A tryptophan on a target loop sits at the heart of this site, offering a binder both a broad ring and a backbone to pair with. It belongs to a DUF2750 domain-containing protein from a Myxococcales bacterium, and we approach it with a 76-residue minibinder. Every structure here is predicted, and every verdict on binding is computed from those structures rather than measured.

The target: MHPDKFRNILAFDAPGRYDYFVRKVCDFEAIWGLYKEGWATGMTEHQASAIPVWPEREFAACCATGEWDGFTPKAIALHDFLDSWLPGATAEGRAFAIFPTPSEKAVTVESDRLLSDLRSEMASYT

The starting binder: GPRVIFPVFVRLDEQGGIGVRPAFAEDEPPLDPEELRAAAARQLERLIEETPDPERRAAYERALARLPESEITVLQ

Folding the sequences together gives this model.
């Protein structure tokens, strides 16, 4: 990824990074998480569990610091995300933290909202 | 240590039966039944630690206790 692209996208605010995530996940057909003997999770300011996810490997990799030191990016196929992760996270009471950065918190969404937005984006490709 | 989820999500049915949904990376093979049971056990242990609601936590505790004898359903 070009350094200028990387810097410019990281400069988006949280809603802008959410919109970028939705578009790029549908384009790339992959979601990135951080993995070290399990998938990283965090807590929202409301004490709810949230799974951090990123649109591209490099954005996930730059967040592998602090409590996530030693975690590595791993890809999740879009169809597995839609069919298994979204309903699985709901079953366990977990939200998703969409595209956090080292310095800024993510938009946090529940599976139903995220599914709706992903399906809406997918429909625009037809 | 850091908070993680294992490569399964757990769902309990109304009878306390144990279902799992895979949380695999794109390039990883599926778990065999023994590996699935072990992953479900580890995931239930994390859910017990993380679940503040006492009723939901107790349901996970009962599921973990019954897991060696439970039939695990793969949900999809």
């Amino acid at each position: 990824m070009h350094p200028d692209k990387f810097r410019n996208i990281l400069a988006f605010d949280a809603p802008g990074r959410y919109d970028y995530f939705v578009r790029k996940v549908c384009d790339f057909e992959a979601i990135w998480g951080l993995y070290k003997e399990g998938w990283a999770t965090g807590m929202t300011e409301h004490q709810a569990s949230a799974i951090p996810v990123w649109p591209e490997r490099e954005f996930a990799a730059c967040c592998a610091t602090g409590e996530w030191d030693g975690f590595t990016p791993k890809a999740i196929a879009l169809h597995d995300f839609l069919d298994s992760w979204l309903p699985g996270a709901t079953a366990e009471g977990r939200a998703f933290a969409i595209f956090p950065t080292p310095s800024e918190k993510a938009v946090t969404v529940e599976s139903d909202r995220l599914l709706s937005d992903l399906r809406s984006e997918m429909a625009s490709y037809t | 240590g850091p908070r993680v989820i294992f490569p399964v999500f757990v769902r309990l049915d109304e009878q306390g039966g144990i279902g799992v949904r895979p949380a695999f990376a794109e390039d990883e093979p599926p778990l065999d039944p023994e590996e699935l049971r072990a992953a479900a056990a580890r995931q239930l242990e994390r859910l017990i630690e993380e679940t503040p609601d006492p009723e939901r936590r107790a349901a996970y505790e009962r599921a973990l206790a019954r897991l060696p004898e439970s039939e695990i359903t793969v949900l999809q």

That tryptophan is Trp39. The binder's opening loop makes backbone hydrogen bonds with it and with target Thr41, while a later loop lies against Trp39, Lys74 and Trp85. The binder's two strands meet the target's helical stretch from Ser84 to Glu92, and its first helix reaches Glu92 and Arg94. Each candidate is a substitution in the baseline, meaning the best binder so far.

## Candidate 1: Ala23 to Leu

With Ala23 to Leu, the design is predicted to bind far worse. This loop alanine touches target Trp85, and its backbone hydrogen bonds to Trp39. Leucine keeps both and adds packing against Trp39, but binder Ile5, Pro22 and Glu26 all lose contacts. The extra bulk may push its neighbours away.

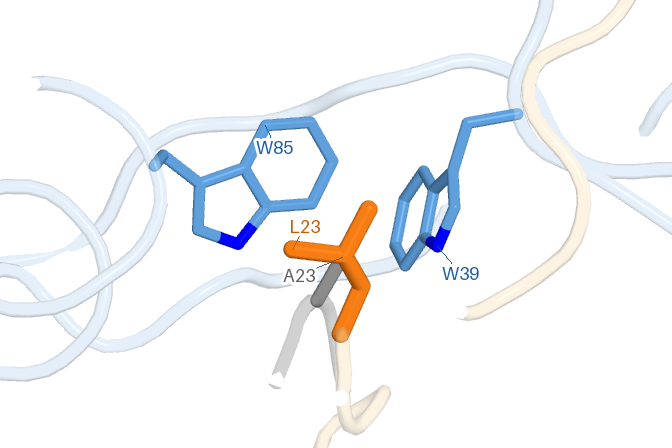
Ala23 to Leu beside target Trp39 and Trp85, with the old side chain gray, the new one orange and target residues blue. Here and below, any dashes link polar atoms that lie close in one sampled model; the description keeps to bonds found in a majority of the models.

## Candidate 2: Glu28 to Asp

Shortening loop residue Glu28 to Asp leaves predicted binding essentially unchanged. Either acid forms a salt bridge with target Lys74, although some packing by binder Ile5 and Glu26 disappears. We keep the baseline.

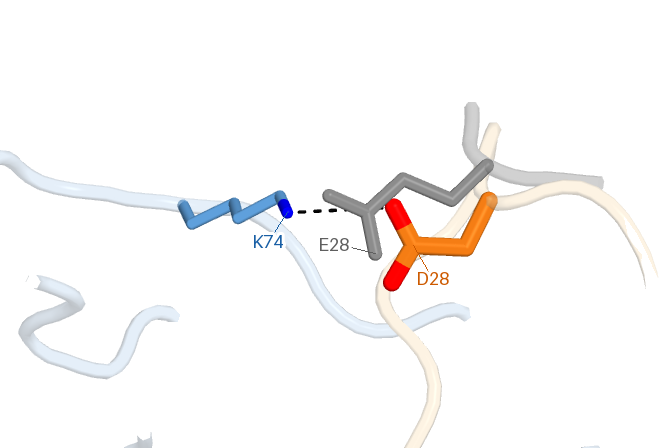
Glu28 to Asp, with target Lys74.

## Candidate 3: Gln43 to Tyr

In the first helix, Gln43 to Tyr is far inferior by the score. Glutamine lies against target Glu92 and hydrogen bonds to it, whereas the tyrosine variant cannot be placed reliably. A bulky ring probably cannot reproduce the slender amide's fit.

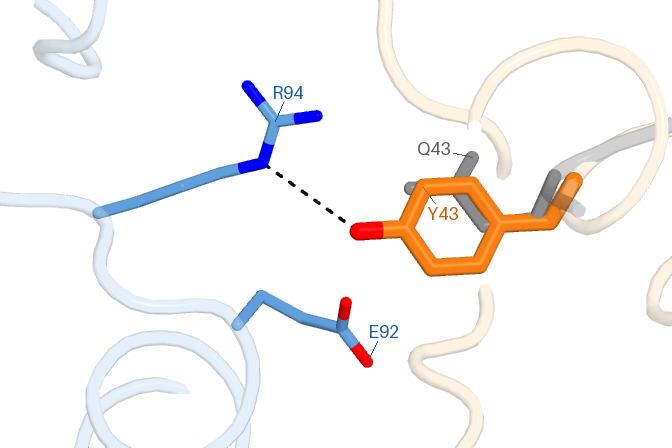
Gln43 to Tyr, with target Glu92 and Arg94.

## Candidate 4: Val10 to Arg

Val10 to Arg, in the first strand, is predicted to be severely damaging. Valine hydrogen bonds to target Glu92 through its backbone, and with arginine no dependable binding arrangement emerges. Arginine has the same backbone, so perhaps valine's preference for strands helps position it.

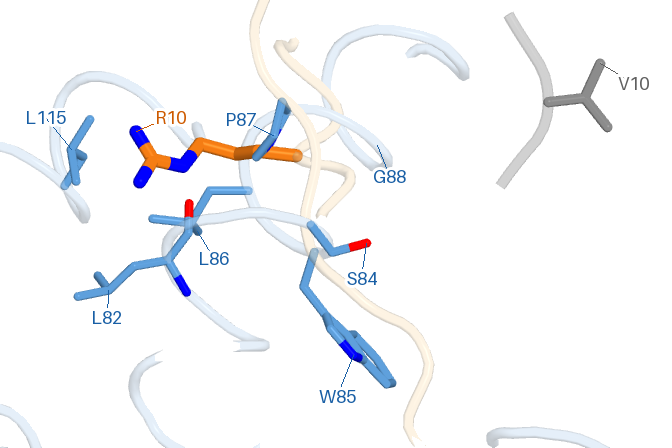
Val10 to Arg, laid onto the earlier design's pose, with target residues including Trp85, Pro87 and Gly88.

## Candidate 5: Leu47 to Phe

Changing Leu47 to Phe makes the design much less likely to bind, by the model. Both side chains reach from the first helix to rest on target Glu92, so the contacts do not explain the drop.

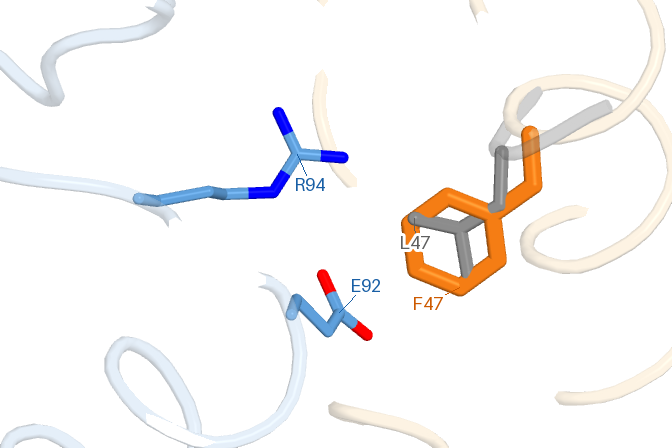
Leu47 to Phe, with target Glu92 and Arg94.

## Candidate 6: Phe9 to Leu

Predicted binding is sharply reduced by Phe9 to Leu. From the first strand, the ring nestles among target Ile51, Trp85, Gly88, Ala89 and Glu92. With leucine, the binder's placement becomes uncertain, suggesting that this patch needs a broad side chain as well as a hydrophobic one.

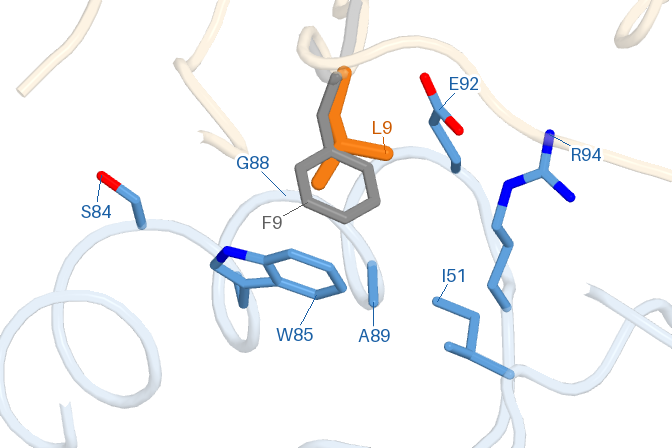
Phe9 to Leu, with target residues including Ile51, Trp85, Gly88 and Glu92.

## Candidate 7: Pro2 to Val

Near the binder's tip, Pro2 to Val is inferior by the score. Proline touches target Phe71, and valine reaches Glu67 and Trp68 too, while binder Ile5 loses its packing against Trp39. Proline's rigidity may matter more to this loop than additional contact.

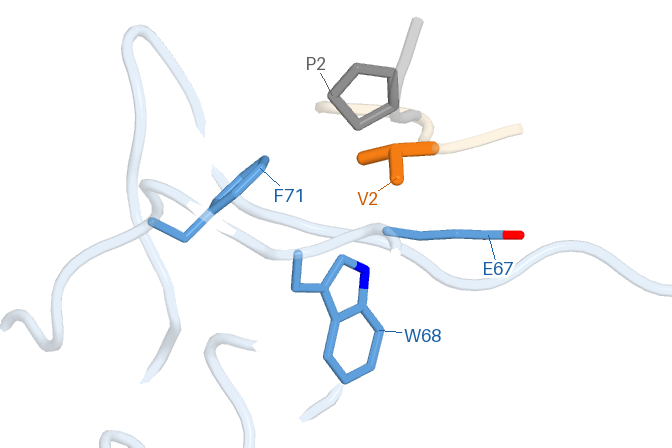
Pro2 to Val, with target Glu67, Trp68 and Phe71.

## Candidate 8: Ala23 to Ser

Ala23 to Ser is predicted to bind worse. Serine retains alanine's contacts with target Trp39 and Trp85, but binder Pro22 loses its backbone hydrogen bond to target Ser84, as it does with leucine here. The position seems to prefer something both small and nonpolar.

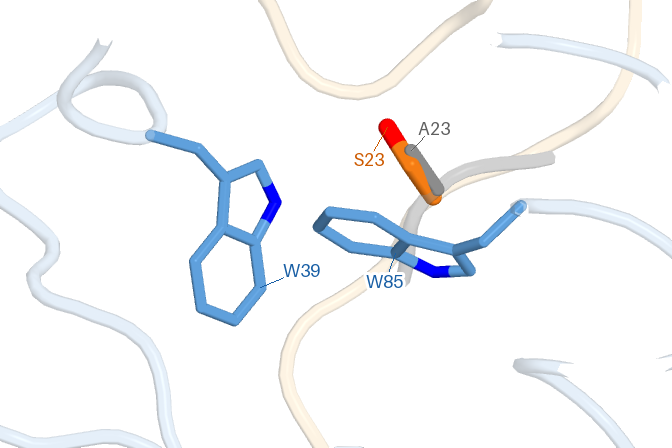
Ala23 to Ser, with target Trp39 and Trp85.

## Candidate 9: Glu28 to Tyr

Glu28 to Tyr is predicted to be tolerated, without gain, so the baseline stands. The salt bridge to target Lys74 gives way to a glancing contact with Ser84. Binder Phe24 gains packing on target Trp39 and Ile76, and Ala23 switches its backbone hydrogen bond from Trp39 to Trp85, while binder Phe9 and Ala25 lose some packing. The bridge appears dispensable, or else the rearrangement compensates.

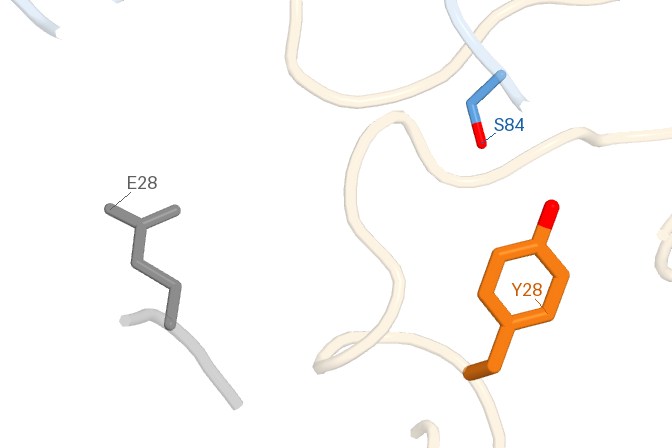
Glu28 to Tyr near target Ser84, with the old binder laid onto the new pose.

## Candidate 10: Phe6 to Leu

In the opening loop, Phe6 to Leu reduces predicted binding. Both residues merely graze target Glu37 and Trp39, and the salt bridge to target Lys74 passes from binder Glu28 to Asp27. Neither observation clearly accounts for the loss.

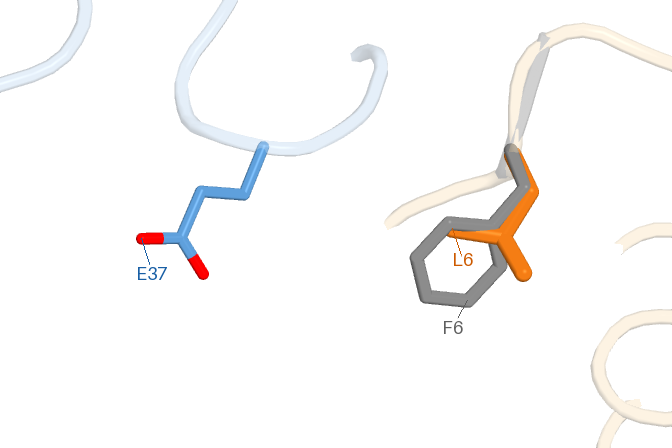
Phe6 to Leu, with target Glu37.

## Candidate 11: Phe9 to Pro

By the model, Phe9 to Pro is far less likely to bind. The ring that covers the patch around target Trp85 is gone, and no convincing complex forms. Proline may distort the strand, but the similar result with leucine points to the missing ring.

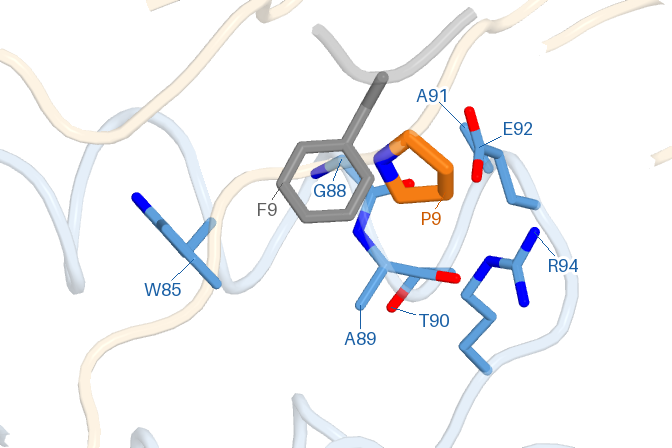
Phe9 to Pro, laid onto the earlier design's pose, with target residues including Trp85, Gly88 and Glu92.

## Candidate 12: Phe24 to Leu

Phe24 to Leu is predicted to bind better and becomes the baseline. Before and after, this loop position only brushes target Trp39, Ile76 and Trp85, so the contacts leave the gain unexplained.

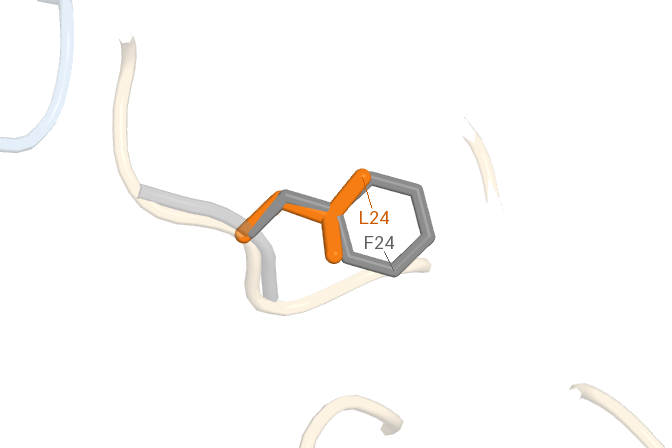
Phe24 to Leu, with no target residue close enough to draw.

## Candidate 13: Arg21 to Asp

Against our new baseline, Arg21 to Asp is far inferior by the score. Arginine extends from the second strand across target Ser84 and Pro87, while aspartate touches Gly88 instead. The opening loop changes too: binder Pro2 leaves target Phe71, and binder Arg3 trades Thr41 and Met43 for Glu67 and Phe71, approaching the like-charged Lys36. A short acid may be a poor replacement for arginine's long packing surface.

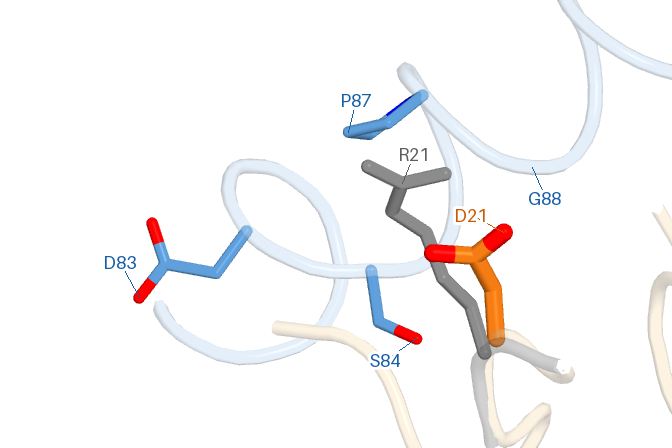
Arg21 to Asp, with target Asp83, Ser84, Pro87 and Gly88.

## Candidate 14: Phe6 to Gly

Phe6 to Gly is predicted to be advantageous, and joins Leu24 in the baseline. In the preceding baseline, the ring rests on target Glu37. Glycine just skims Trp39, and binder Arg56 loses a hydrogen bond to the backbone of target Ala91, so contacts do not explain the improvement. Since leucine here scores worse on the starting design, glycine's backbone freedom is a likelier reason than smaller size alone.

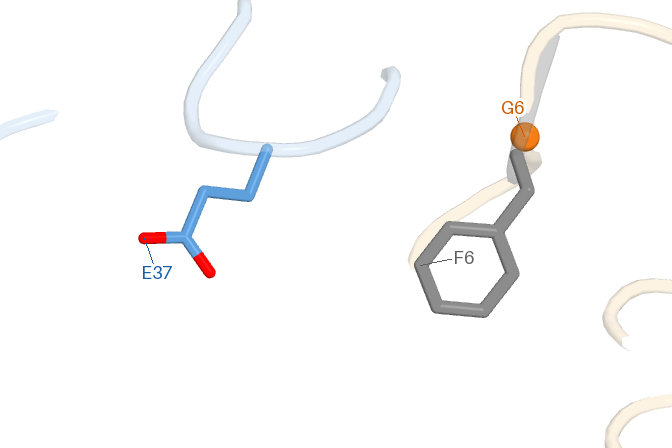
Phe6 to Gly, with target Glu37.

## Candidate 15: Ile5 to Glu

Next door, Ile5 to Glu greatly reduces predicted binding. Isoleucine lies against target Thr41, Ile51 and Arg94. Glutamate keeps the backbone bond to Trp39 and gains a salt bridge with Arg94, but loses Ile51 and sits close to the target's negative Glu92. Repulsion and the cost of burying a charge plausibly outweigh both that bridge and new contacts from binder Arg21 and Asp27.

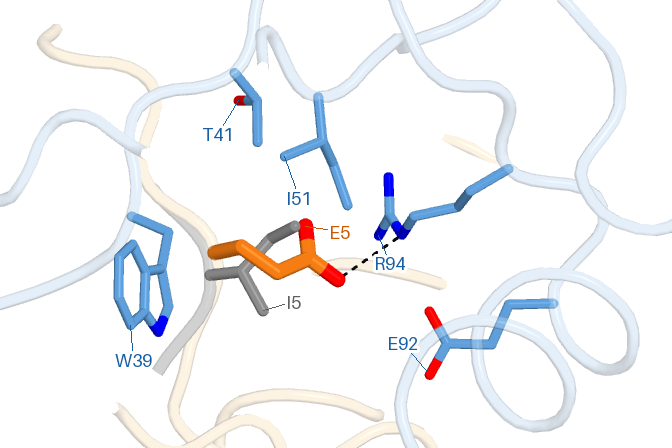
Ile5 to Glu, with target Trp39, Thr41, Ile51, Glu92 and Arg94.

## Candidate 16: Arg11 to Lys

Predicted binding is about the same after Arg11 to Lys, which is not carried forward. Either long, basic side chain reaches from the first strand to target Ala91, so arginine's particular tip seems unnecessary. Binder Arg21 also picks up target Gly88.

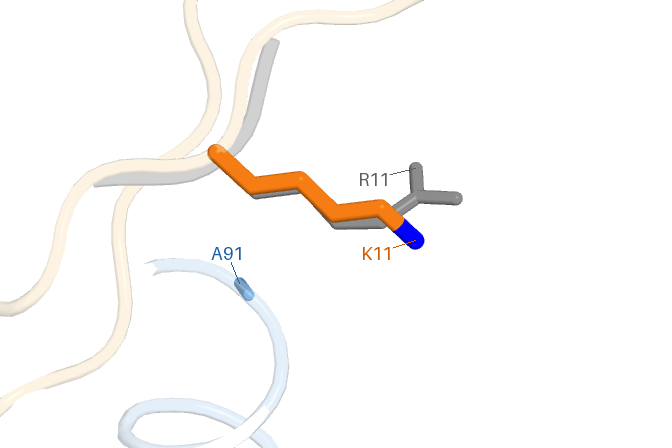
Arg11 to Lys, with target Ala91.

## Candidate 17: Gln43 to Arg

Gln43 to Arg is predicted to be highly damaging. You might expect a positive charge to suit target Glu92, yet glutamine's hydrogen bond and packing vanish, the binder shifts, and arginine finds no consistent partner. As with tyrosine, the amide's size and geometry appear hard to replace.

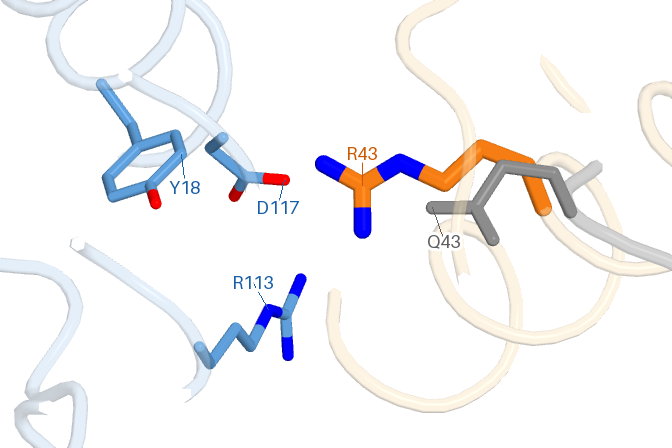
Gln43 to Arg, with target Tyr18, Arg113 and Asp117 and the old binder laid onto the new pose.

## Candidate 18: Ile5 to Val

Ile5 to Val is roughly level by the score, and the baseline keeps isoleucine. Valine loses target Ile51 but preserves the backbone bond to Trp39 and packing against Thr41 and Arg94, while binder Arg21 gains target Gly88. This suggests that glutamate's trouble here is its charge more than the lost Ile51 contact.

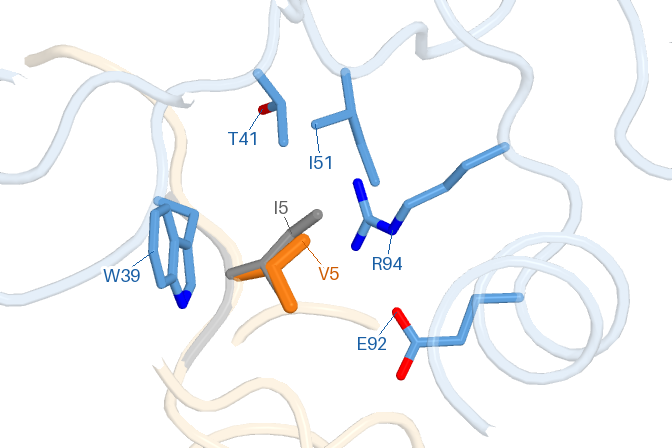
Ile5 to Val, with target Trp39, Thr41, Ile51, Glu92 and Arg94.

## What the target wants

The best design overall carries Phe24 to Leu and Phe6 to Gly. It is predicted to bind far better than the start, with a confidently modelled interface.

Its sequence: GPRVIGPVFVRLDEQGGIGVRPALAEDEPPLDPEELRAAAARQLERLIEETPDPERRAAYERALARLPESEITVLQ

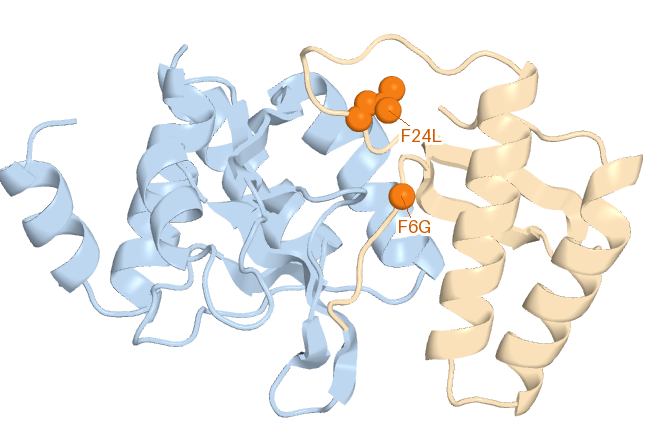
The final complex, with the target pale blue, the binder pale orange and side chains that differ from the start as orange spheres.

The predictions favor a binder whose backbone bonds to the target: Arg3 to target Thr41, Ile5 and Ala23 to Trp39, Val10 to Glu92, Pro22 to Ser84, and Glu26 to Ala75. Among binder side chains, they favor an aromatic ring at 9 against target Trp85, glutamine at 43 and leucine at 47 against target Glu92, and a branched hydrophobic residue at 5. They also prefer keeping binder Pro2, Val10, Arg21 and the small Ala23.

Binder positions 11 and 28 tolerate the alternatives tried, and the predicted gains come at the interface's fringe, from glycine at 6 and leucine at 24. By the model, the things to avoid are acids at 5 or 21, losing the ring at 9, and larger side chains at 10, 23, 43 or 47.